# Fitting an antibody to a bacterial mutator protein

Our target was a mutator protein from the Terrabacteria group, possibly a single domain of it.

Target sequence: MKKTTLCYLIKDDSYLMLKRDKKTNDPNHSKYIGVGGKVEPCESVTECLLREVYEETGFKLTGYHYHGIVYFHSDTFESEEMHLFTSSEYLGTLKETIEGSFYYVNQSEVYELNLWEGDPIFLKAIEEKRPFFRLNLYYEKDKLISHQFLETHE

The binder was an antibody Fv, numbered here sequentially along each chain.

Starting sequences: VH: EVQLVESGGGLVQPGGSLRLSCAASGFTISLHRMNWVRQAPGKGLEWVGEIRNIYNNYTTHYAESVKGRFTISRDDSKNSLYLQMNSLKTEDTAVYYCARISRFAIPSDDGSGYTDPWGQGTTVTVSS VL: DIVMTQTPLSLSVTPGQPASISCKSSQSLKHENLPDFLNWVLQKPGQSPQRLIYEASNRASGVPDRFSGSGSGTDFTLKISRVEAEDVGVYYCMQTKGPLTFGQGTKLEIK

Predicted starting complex, target first:
């Protein structure tokens, strides 16, 4: 199962969303997603977070919040262990990326975007300030079939 | 295939009530903002109201002309949208459409564009 | 509510000639750095409405390139470079920034 990071960067009450609109054969084509990528060999999750955010946006994180781990199970795509973050503490100037176009979208409006069907589930968990969570998402192609929050200690 | 089918229209007297239904297929209705739009005979399109998706708590909003008389609801188990119309007036006579009209573009499956499904409409006539 | 004002309300065009429809909104249809929330809708005779243009200038799937949208903020234009017989119908501008509102409609006829 591949390990990835995903970060929603925050400015005021808006998320920085990446619309994947520059390649037509991209599995994410026309979807809005956060910033992230694969964890490399010998790289920690935190190192990946910092590297991917810098590479994609030019921002250097000075702080972040680690919300949980999302496990993607798919009949079409490789299963994925995604480490989920937000950050409102970063330096630099947003730069262009070859992956798509950036848009600031108000947190109350994000649910109207063309998202993967499972993404609202963990976005809602972040909004509701759910404690550190582990979430299974089960997909067939682009359709979310089911989801399950895994039990954690309190 | 994405499809919306309205039903429940008919003839009703002023002051009466009527309930319209809209059955969705090919997409999950609870994930989308849904709208009712009407068109009086020989007139333009008029927005009636909306219901927001499950992640915005199904919040509703209505045109001033129908506020307090009309109620939008949804039944996710039936993938359906409803318009309850009470205290009907002759000026409510129209063809009523349900539509998935997104604020943001949702491209077609082939990535070539954008589609808004509208139903075929159902006719409501309010007449004594 | 955002008021949408269309001109003209009726347009009679010789086939092959251009047509132009104006739409003004009572408020800006921009929000932050997002594209304008302005759309053009066509209702052909006996049919349900369909969106032709979204985000002020992007054509919906299957819409011919003789249709073009332009404008920003409060002032928008739909142009048809060469009108054809199948273009008859009523054209509405529609905003999606707030609760939906439509212009009054522009009836396009062949002369």
């Amino acid at each position: 199962m591949k390990k990835t990071t995903l970060c929603y960067l925050i400015k005021d009450d808006s998320y920085l969303m990446l619309k994947r609109d520059k390649k037509t054969n991209d599995p994410n084509h026309s979807k809005y997603i956060g910033v992230g990528g694969k964890v490399e060999p010998c790289e920690s999750v935190t190192e990946c977070l910092l590297r991917e955010v810098y590479e994609e946006t030019g921002f250097k994180l000075t702080g972040y919040h680690y919300h949980g781990i999302v496990y993607f199970h798919s009949d079409t795509f490789e299963s994925e262990e995604m480490h989920l973050f937000t950050s409102s503490e970063y330096l630099g100037t947003l730069k262009e990326t070859i992956e798509g176009s950036f848009y600031y979208v108000n947190q109350s409006e994000v649910y109207e975007l063309n998202l993967w069907e499972g993404d609202p589930i963990f976005l809602k968990a972040i909004e509701e300030k759910r404690p550190f969570f582990r979430l299974n998402l089960y997909y067939e192609k682009d359709k979310l079939i089911s989801h399950q929050f895994l039990e954690t200690h309190e | 295939e994405v499809q919306l089918v309205e039903s429940g229209g008919g003839l009703v007297q002023p002051g009466g009530s009527l309930r319209l239904s809209c059955a969705a297929s090919g997409f999950t209705i609870s994930l989308h903002r849904m709208n009712w739009v009407r068109q009086a005979p020989g007139k333009g399109l008029e927005w009636v109201g909306e219901i927001r998706n499950i992640y915005n708590n199904y919040t509703t909003h209505y045109a001033e002309s129908v506020k307090g008389r009309f109620t939008i609801s949804r039944d996710d188990s039936k993938n359906s949208l409803y318009l309850q119309m009470n205290s009907l007036k002759t000026e409510d006579t129209a063809v009523y459409y349900c539509a998935r009209i997104s604020r943001f573009a949702i491209p077609s499956d082939d990535g070539s564009g954008y589609t808004d499904p509208w139903g075929q409409g159902t006719t409501v006539t309010v007449s004594s | 509510d955002i008021v949408m004002t269309q001109t003209p309300l009726s347009l009679s065009v010789t086939p092959g000639q251009p047509a132009s429809i104006s739409c003004k909104s009572s408020q800006s249809l921009k929000h932050e750095n997002l594209p304008d929330f302005l759309n053009w809708v066509l209702q052909k005779p006996g049919q349900s409405p369909q969106r032709l243009i979204y985000e002020a200038s992007n054509r919906a799937s299957g819409v011919p390139d003789r249709f073009s949208g332009s404008g920003s903020g409060t002032d928008f234009t739909l142009k048809i470079s060469r009108v054809e017989a199948e273009d008859v119908g009523v054209y509405y501008c529609m905003q999606t920034k707030g609760p939906l509102t439509f212009g009054q409609g522009t009836k396009l006829e062949i002369k």

The site on the target included a strand running from F102 to V105, a helix carrying S108, E109, Y111 and E112, a loop with L113, N114 and E117, and another helix with P120, I121 and K124. It offered acidic groups, backbone atoms and hydrophobic surfaces close together.

Every structure here was predicted, and every binding outcome was inferred from those models rather than measured. Each trial changed the best design so far, which we will call the parent.

## The acidic helix

The first trial made heavy-chain L31V+R103Y, and predicted binding was greatly reduced. In the parent, heavy-chain L31 rested against target E117, while heavy-chain R103 formed a salt bridge with target E109. The variant could not be placed reliably on the target. Valine has less reach than leucine and tyrosine has no positive charge, so either change, or both, could have been responsible.

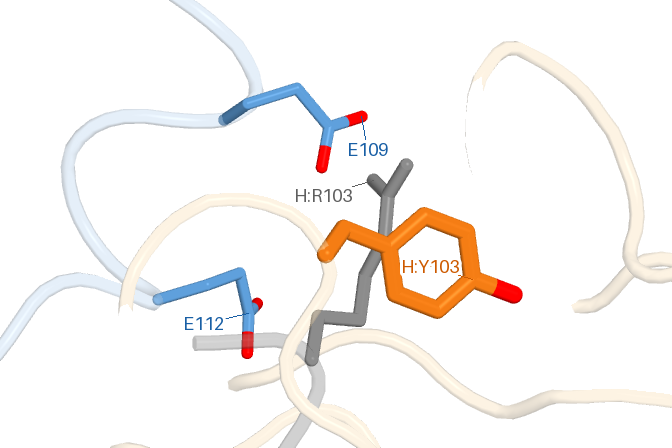
Heavy-chain R103Y beside target E109 and E112, with the old side chain gray, the new one orange and target residues blue. Each close-up shows one of several predicted models, with close polar atoms joined by dashes; some don't hold up in repeat predictions, and the text doesn't count them.

Next came heavy-chain R52G, which also sharply reduced predicted binding. This CDR-H2 arginine had paired with target E112, and without it no dependable pose emerged. Glycine removes the charge and loosens the backbone, and both effects may have mattered.

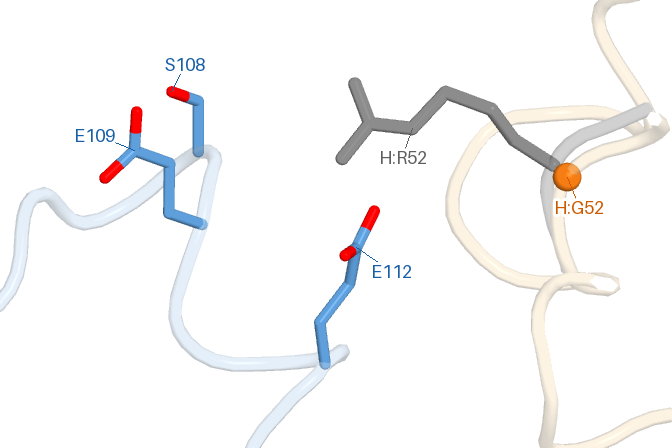
Heavy-chain R52G with target S108, E109 and E112.

With heavy-chain R103K, predicted binding improved. Lysine kept the salt bridge to target E109 and also packed against that residue. Nearby, heavy-chain R52 gained a hydrogen bond to the backbone of target S108, and heavy-chain F104 gained contact with target E109. Perhaps the slimmer cation let its neighbors settle closer. This design became the parent.

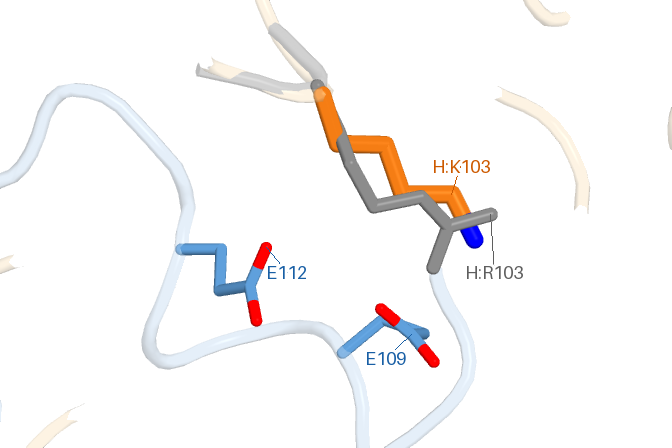
Heavy-chain R103K with target E109 and E112.

The fourth trial, heavy-chain R52F+Y55D, left predicted binding far lower. The arginine had bridged target E109 and E112 and bonded to the S108 backbone. The tyrosine had covered target Y111 and P120, with its backbone bonded to K124. Now the antibody adopted a different pose, with the phenylalanine against target S44 and the aspartate against target Y64 and Y66, hydrogen bonding to the former. Removing a cation and adding an anion probably suited the acidic site poorly, though the two changes were not separated.

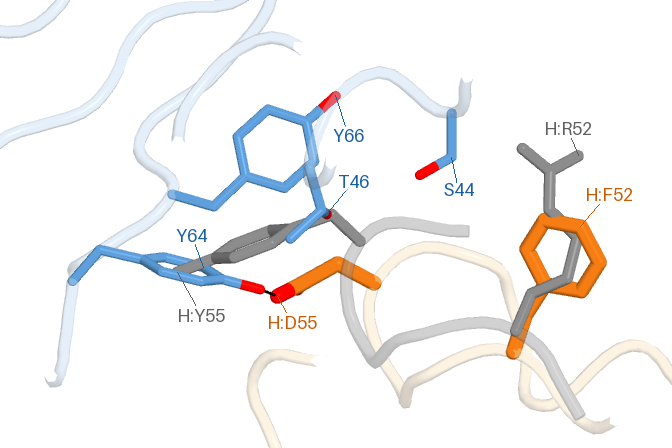
Heavy-chain R52F+Y55D with target S44, T46, Y64 and Y66, the old binder superimposed on the new pose.

## The target's loop and strand

Heavy-chain I106T, in CDR-H3, reduced predicted binding. Isoleucine had lain against target N114, which threonine only grazed. Target E109 also lost its salt bridge with heavy-chain R52 and its contact with heavy-chain F104. The smaller, more polar residue may have given this part of the interface less support.

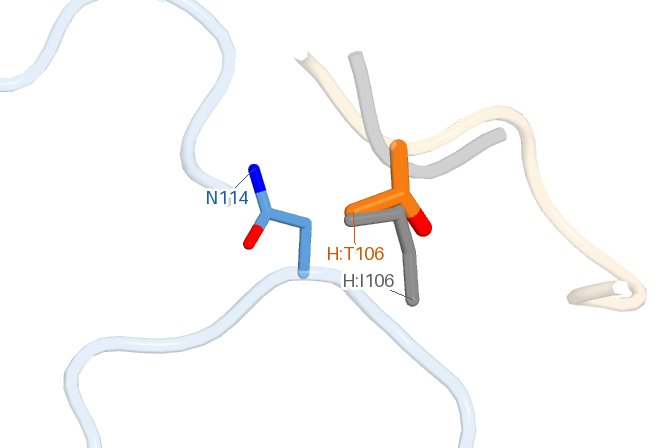
Heavy-chain I106T with target N114.

The sixth trial made light-chain L34F, and predicted binding improved. In CDR-L1, leucine had contacted target Y103, whereas phenylalanine reached both Y103 and V105. Heavy-chain Y55 also picked up packing against target K124. A broader ring plausibly covered the strand's hydrophobic surface better, and the change was carried forward.

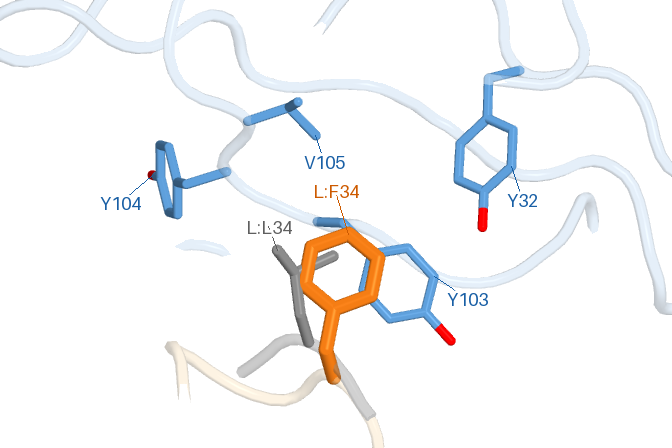
Light-chain L34F with target Y32, Y103, Y104 and V105.

## CDR-H2 and CDR-H3 along the helix

Heavy-chain N56P brought a large reduction in predicted binding. Asparagine had hydrogen bonded to the backbone of target S108, but proline has no donor and merely brushed target K124. Two more hydrogen bonds disappeared, from the heavy-chain Y55 backbone to target K124 and from light-chain N33 to the target F102 backbone. A new one between light-chain H31 and target E109 apparently could not compensate. Proline's rigidity may have shifted the whole fit.

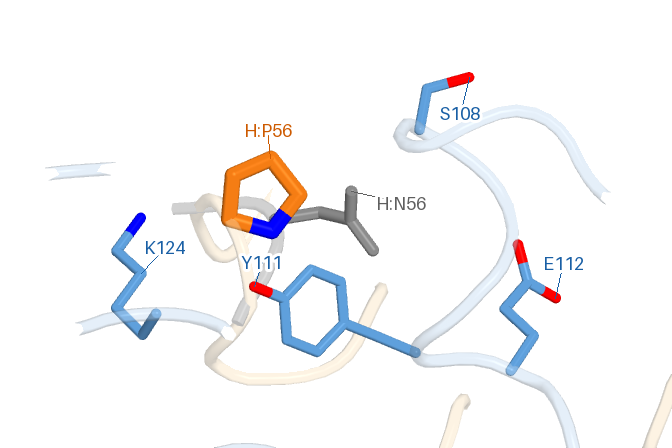
Heavy-chain N56P with target S108, Y111, E112 and K124.

For heavy-chain N56Q+F104L, predicted binding was again greatly reduced. The longer glutamine gave up the target S108 backbone, lying against target Y111 and E112 and hydrogen bonding to E112 instead. Phenylalanine had pressed against target E112 and L113, while leucine only skimmed target Y32 and L113. This trial alone could not divide the loss between them.

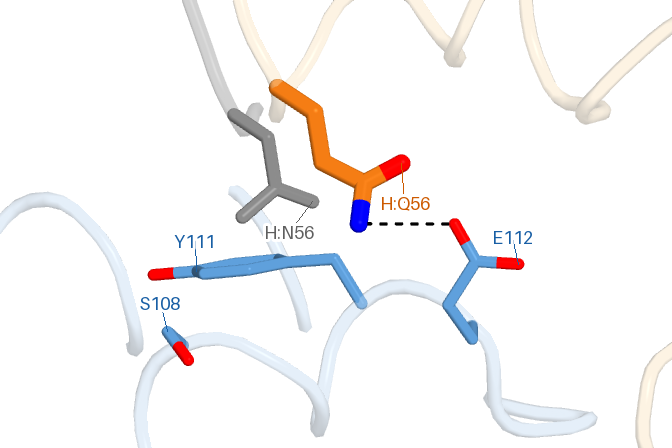
Heavy-chain N56Q with target S108, Y111 and E112.

The ninth trial paired heavy-chain F104P+A105S, and predicted binding fell steeply. The parent had its ring on target E112 and L113 and its alanine just touching target N114, but the variant had no trustworthy pose. Losing the ring while constraining the loop was a plausible cause, although the serine could have contributed.

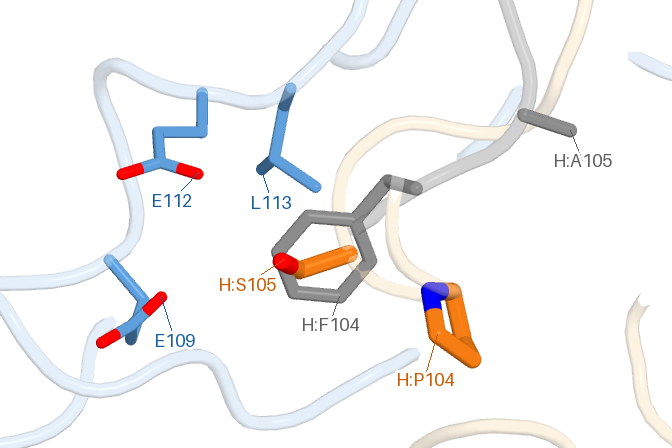
Heavy-chain F104P+A105S with target E109, E112 and L113, the variant superimposed on the parent's pose.

## CDR-L1 and CDR-H3

Light-chain H31F left predicted binding essentially unchanged. Neither histidine nor phenylalanine held a consistent contact with the target, so the added hydrophobic surface presumably had nothing to cover. The parent was kept.

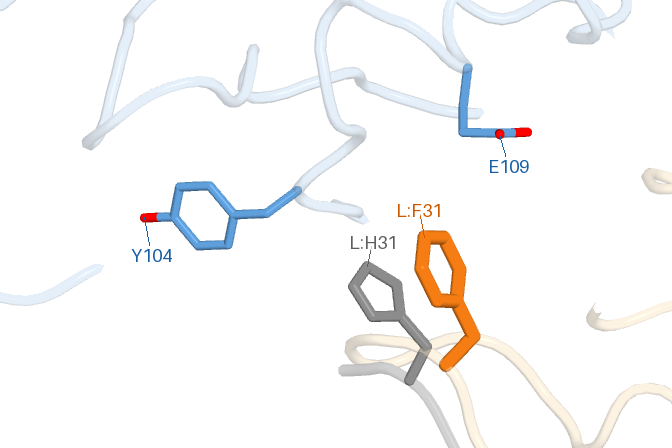
Light-chain H31F with target Y104 and E109.

After heavy-chain P107N, predicted binding was also about the same. Both residues made only glancing contact with target S30 and N114, and the amide seemed to find no useful partner. Proline stayed.

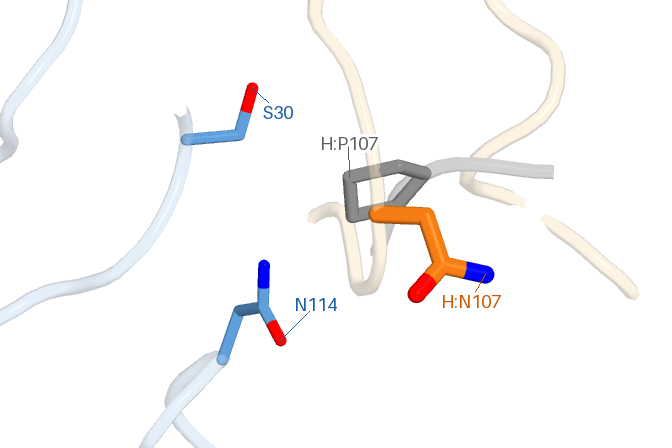
Heavy-chain P107N with target S30 and N114.

Heavy-chain F104L then appeared on its own and greatly reduced predicted binding. Firm contact with target E112 and L113 gave way to a faint touch on target Y32 and L113. This change was therefore enough for a large loss without the glutamine of the eighth trial. Leucine is hydrophobic too, which suggested that the ring's reach and flat face were what counted.

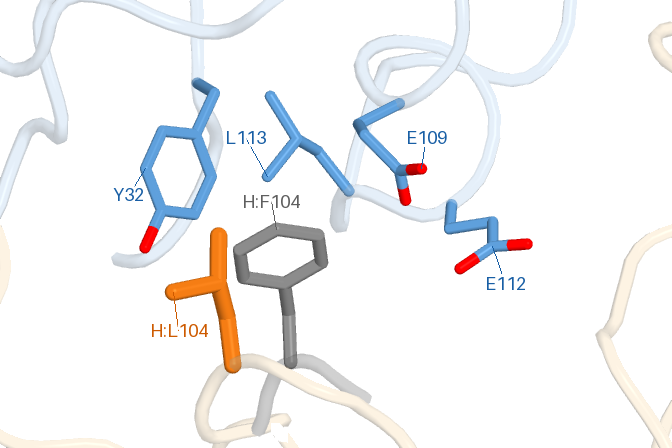
Heavy-chain F104L with target Y32, E109, E112 and L113.

## The heavy-chain loops across the site

In the thirteenth trial, heavy-chain R33K+Y55F improved predicted binding. Lysine preserved the arginine's packing and salt bridge with target E112. Phenylalanine retained the tyrosine's contacts with target Y111, P120 and K124, including the backbone hydrogen bond, and added target I121. Dropping the hydroxyl may have let the ring nestle further into this hydrophobic patch, but neither change was tested alone. Both entered the parent.

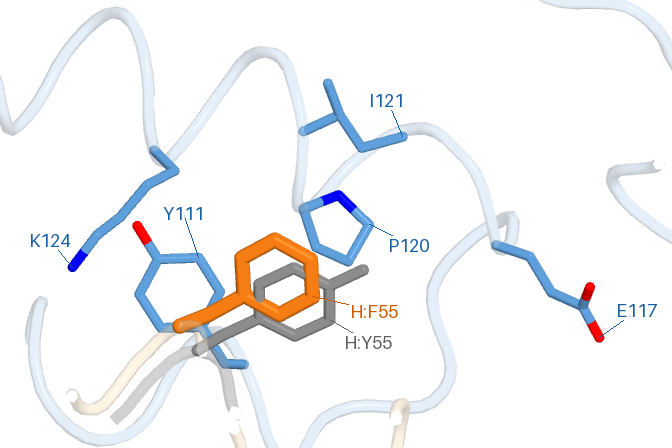
Heavy-chain Y55F with target Y111, E117, P120, I121 and K124.

With heavy-chain P107Q, predicted binding was reduced. In this parent, proline sat against target S30, whereas glutamine scarcely reached target H29 and S30. The earlier asparagine may have been tolerated because proline then had little contact to lose, or because a shorter amide fitted more easily.

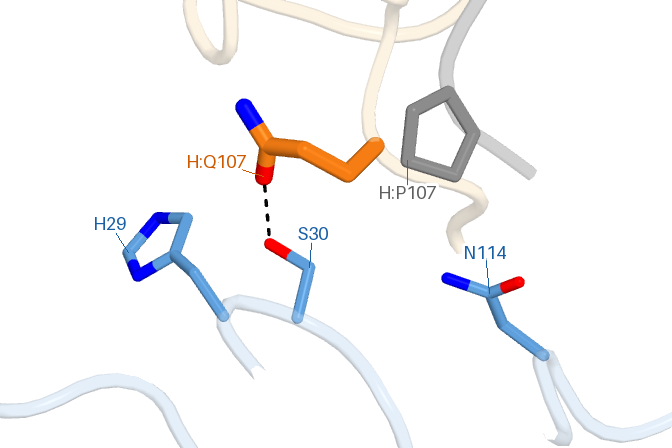
Heavy-chain P107Q with target H29, S30 and N114.

Heavy-chain F104L returned in the updated parent, and once more predicted binding dropped sharply. Packing on target E112 and L113 was replaced by a marginal contact with target Y32. Heavy-chain N56 gained contact with target Y111, evidently too little to make up for the ring.

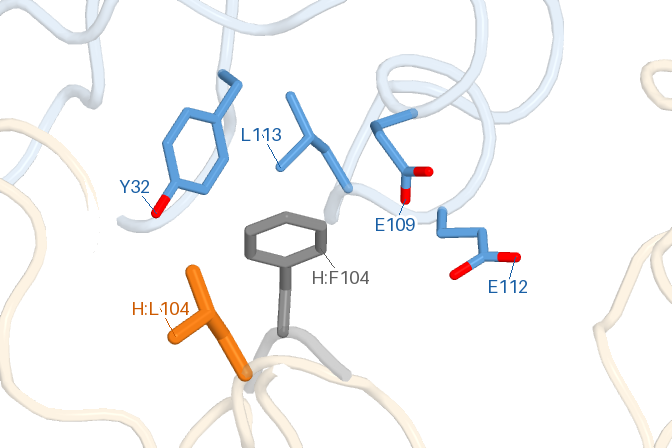
Heavy-chain F104L beside target Y32, E109, E112 and L113.

## The whole interface

The best design came from the thirteenth trial and carried heavy-chain R33K+Y55F+R103K with light-chain L34F. Its predicted binding was greatly improved over the start, and its interface was modelled with confidence.

Final sequences: VH: EVQLVESGGGLVQPGGSLRLSCAASGFTISLHKMNWVRQAPGKGLEWVGEIRNIFNNYTTHYAESVKGRFTISRDDSKNSLYLQMNSLKTEDTAVYYCARISKFAIPSDDGSGYTDPWGQGTTVTVSS VL: DIVMTQTPLSLSVTPGQPASISCKSSQSLKHENFPDFLNWVLQKPGQSPQRLIYEASNRASGVPDRFSGSGSGTDFTLKISRVEAEDVGVYYCMQTKGPLTFGQGTKLEIK

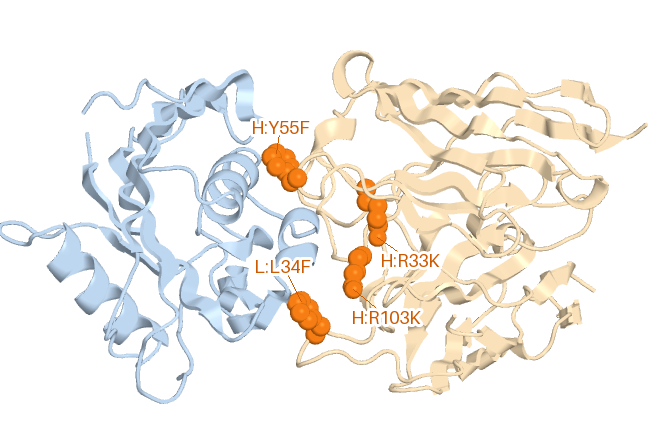
The final complex, with the target pale blue, the binder pale orange and the side chains that differ from the start as orange spheres.

So what did this target want? The predictions favored positive charges facing its acidic helix, with heavy-chain K33 and R52 at target E112 and heavy-chain K103 at target E109. Around them they favored aromatic rings: heavy-chain F104 on target E112 and L113, heavy-chain F55 among target Y111, P120, I121 and K124, and light-chain F34 on target Y32, Y103 and V105. Short amides, heavy-chain N56 and light-chain N33, held the target backbone at S108 and F102.

The predictions also favored keeping heavy-chain I106 over threonine and P107 over glutamine. Above all, they argued against stripping the positive charges, putting proline at heavy-chain position 56, or giving up the ring of heavy-chain F104.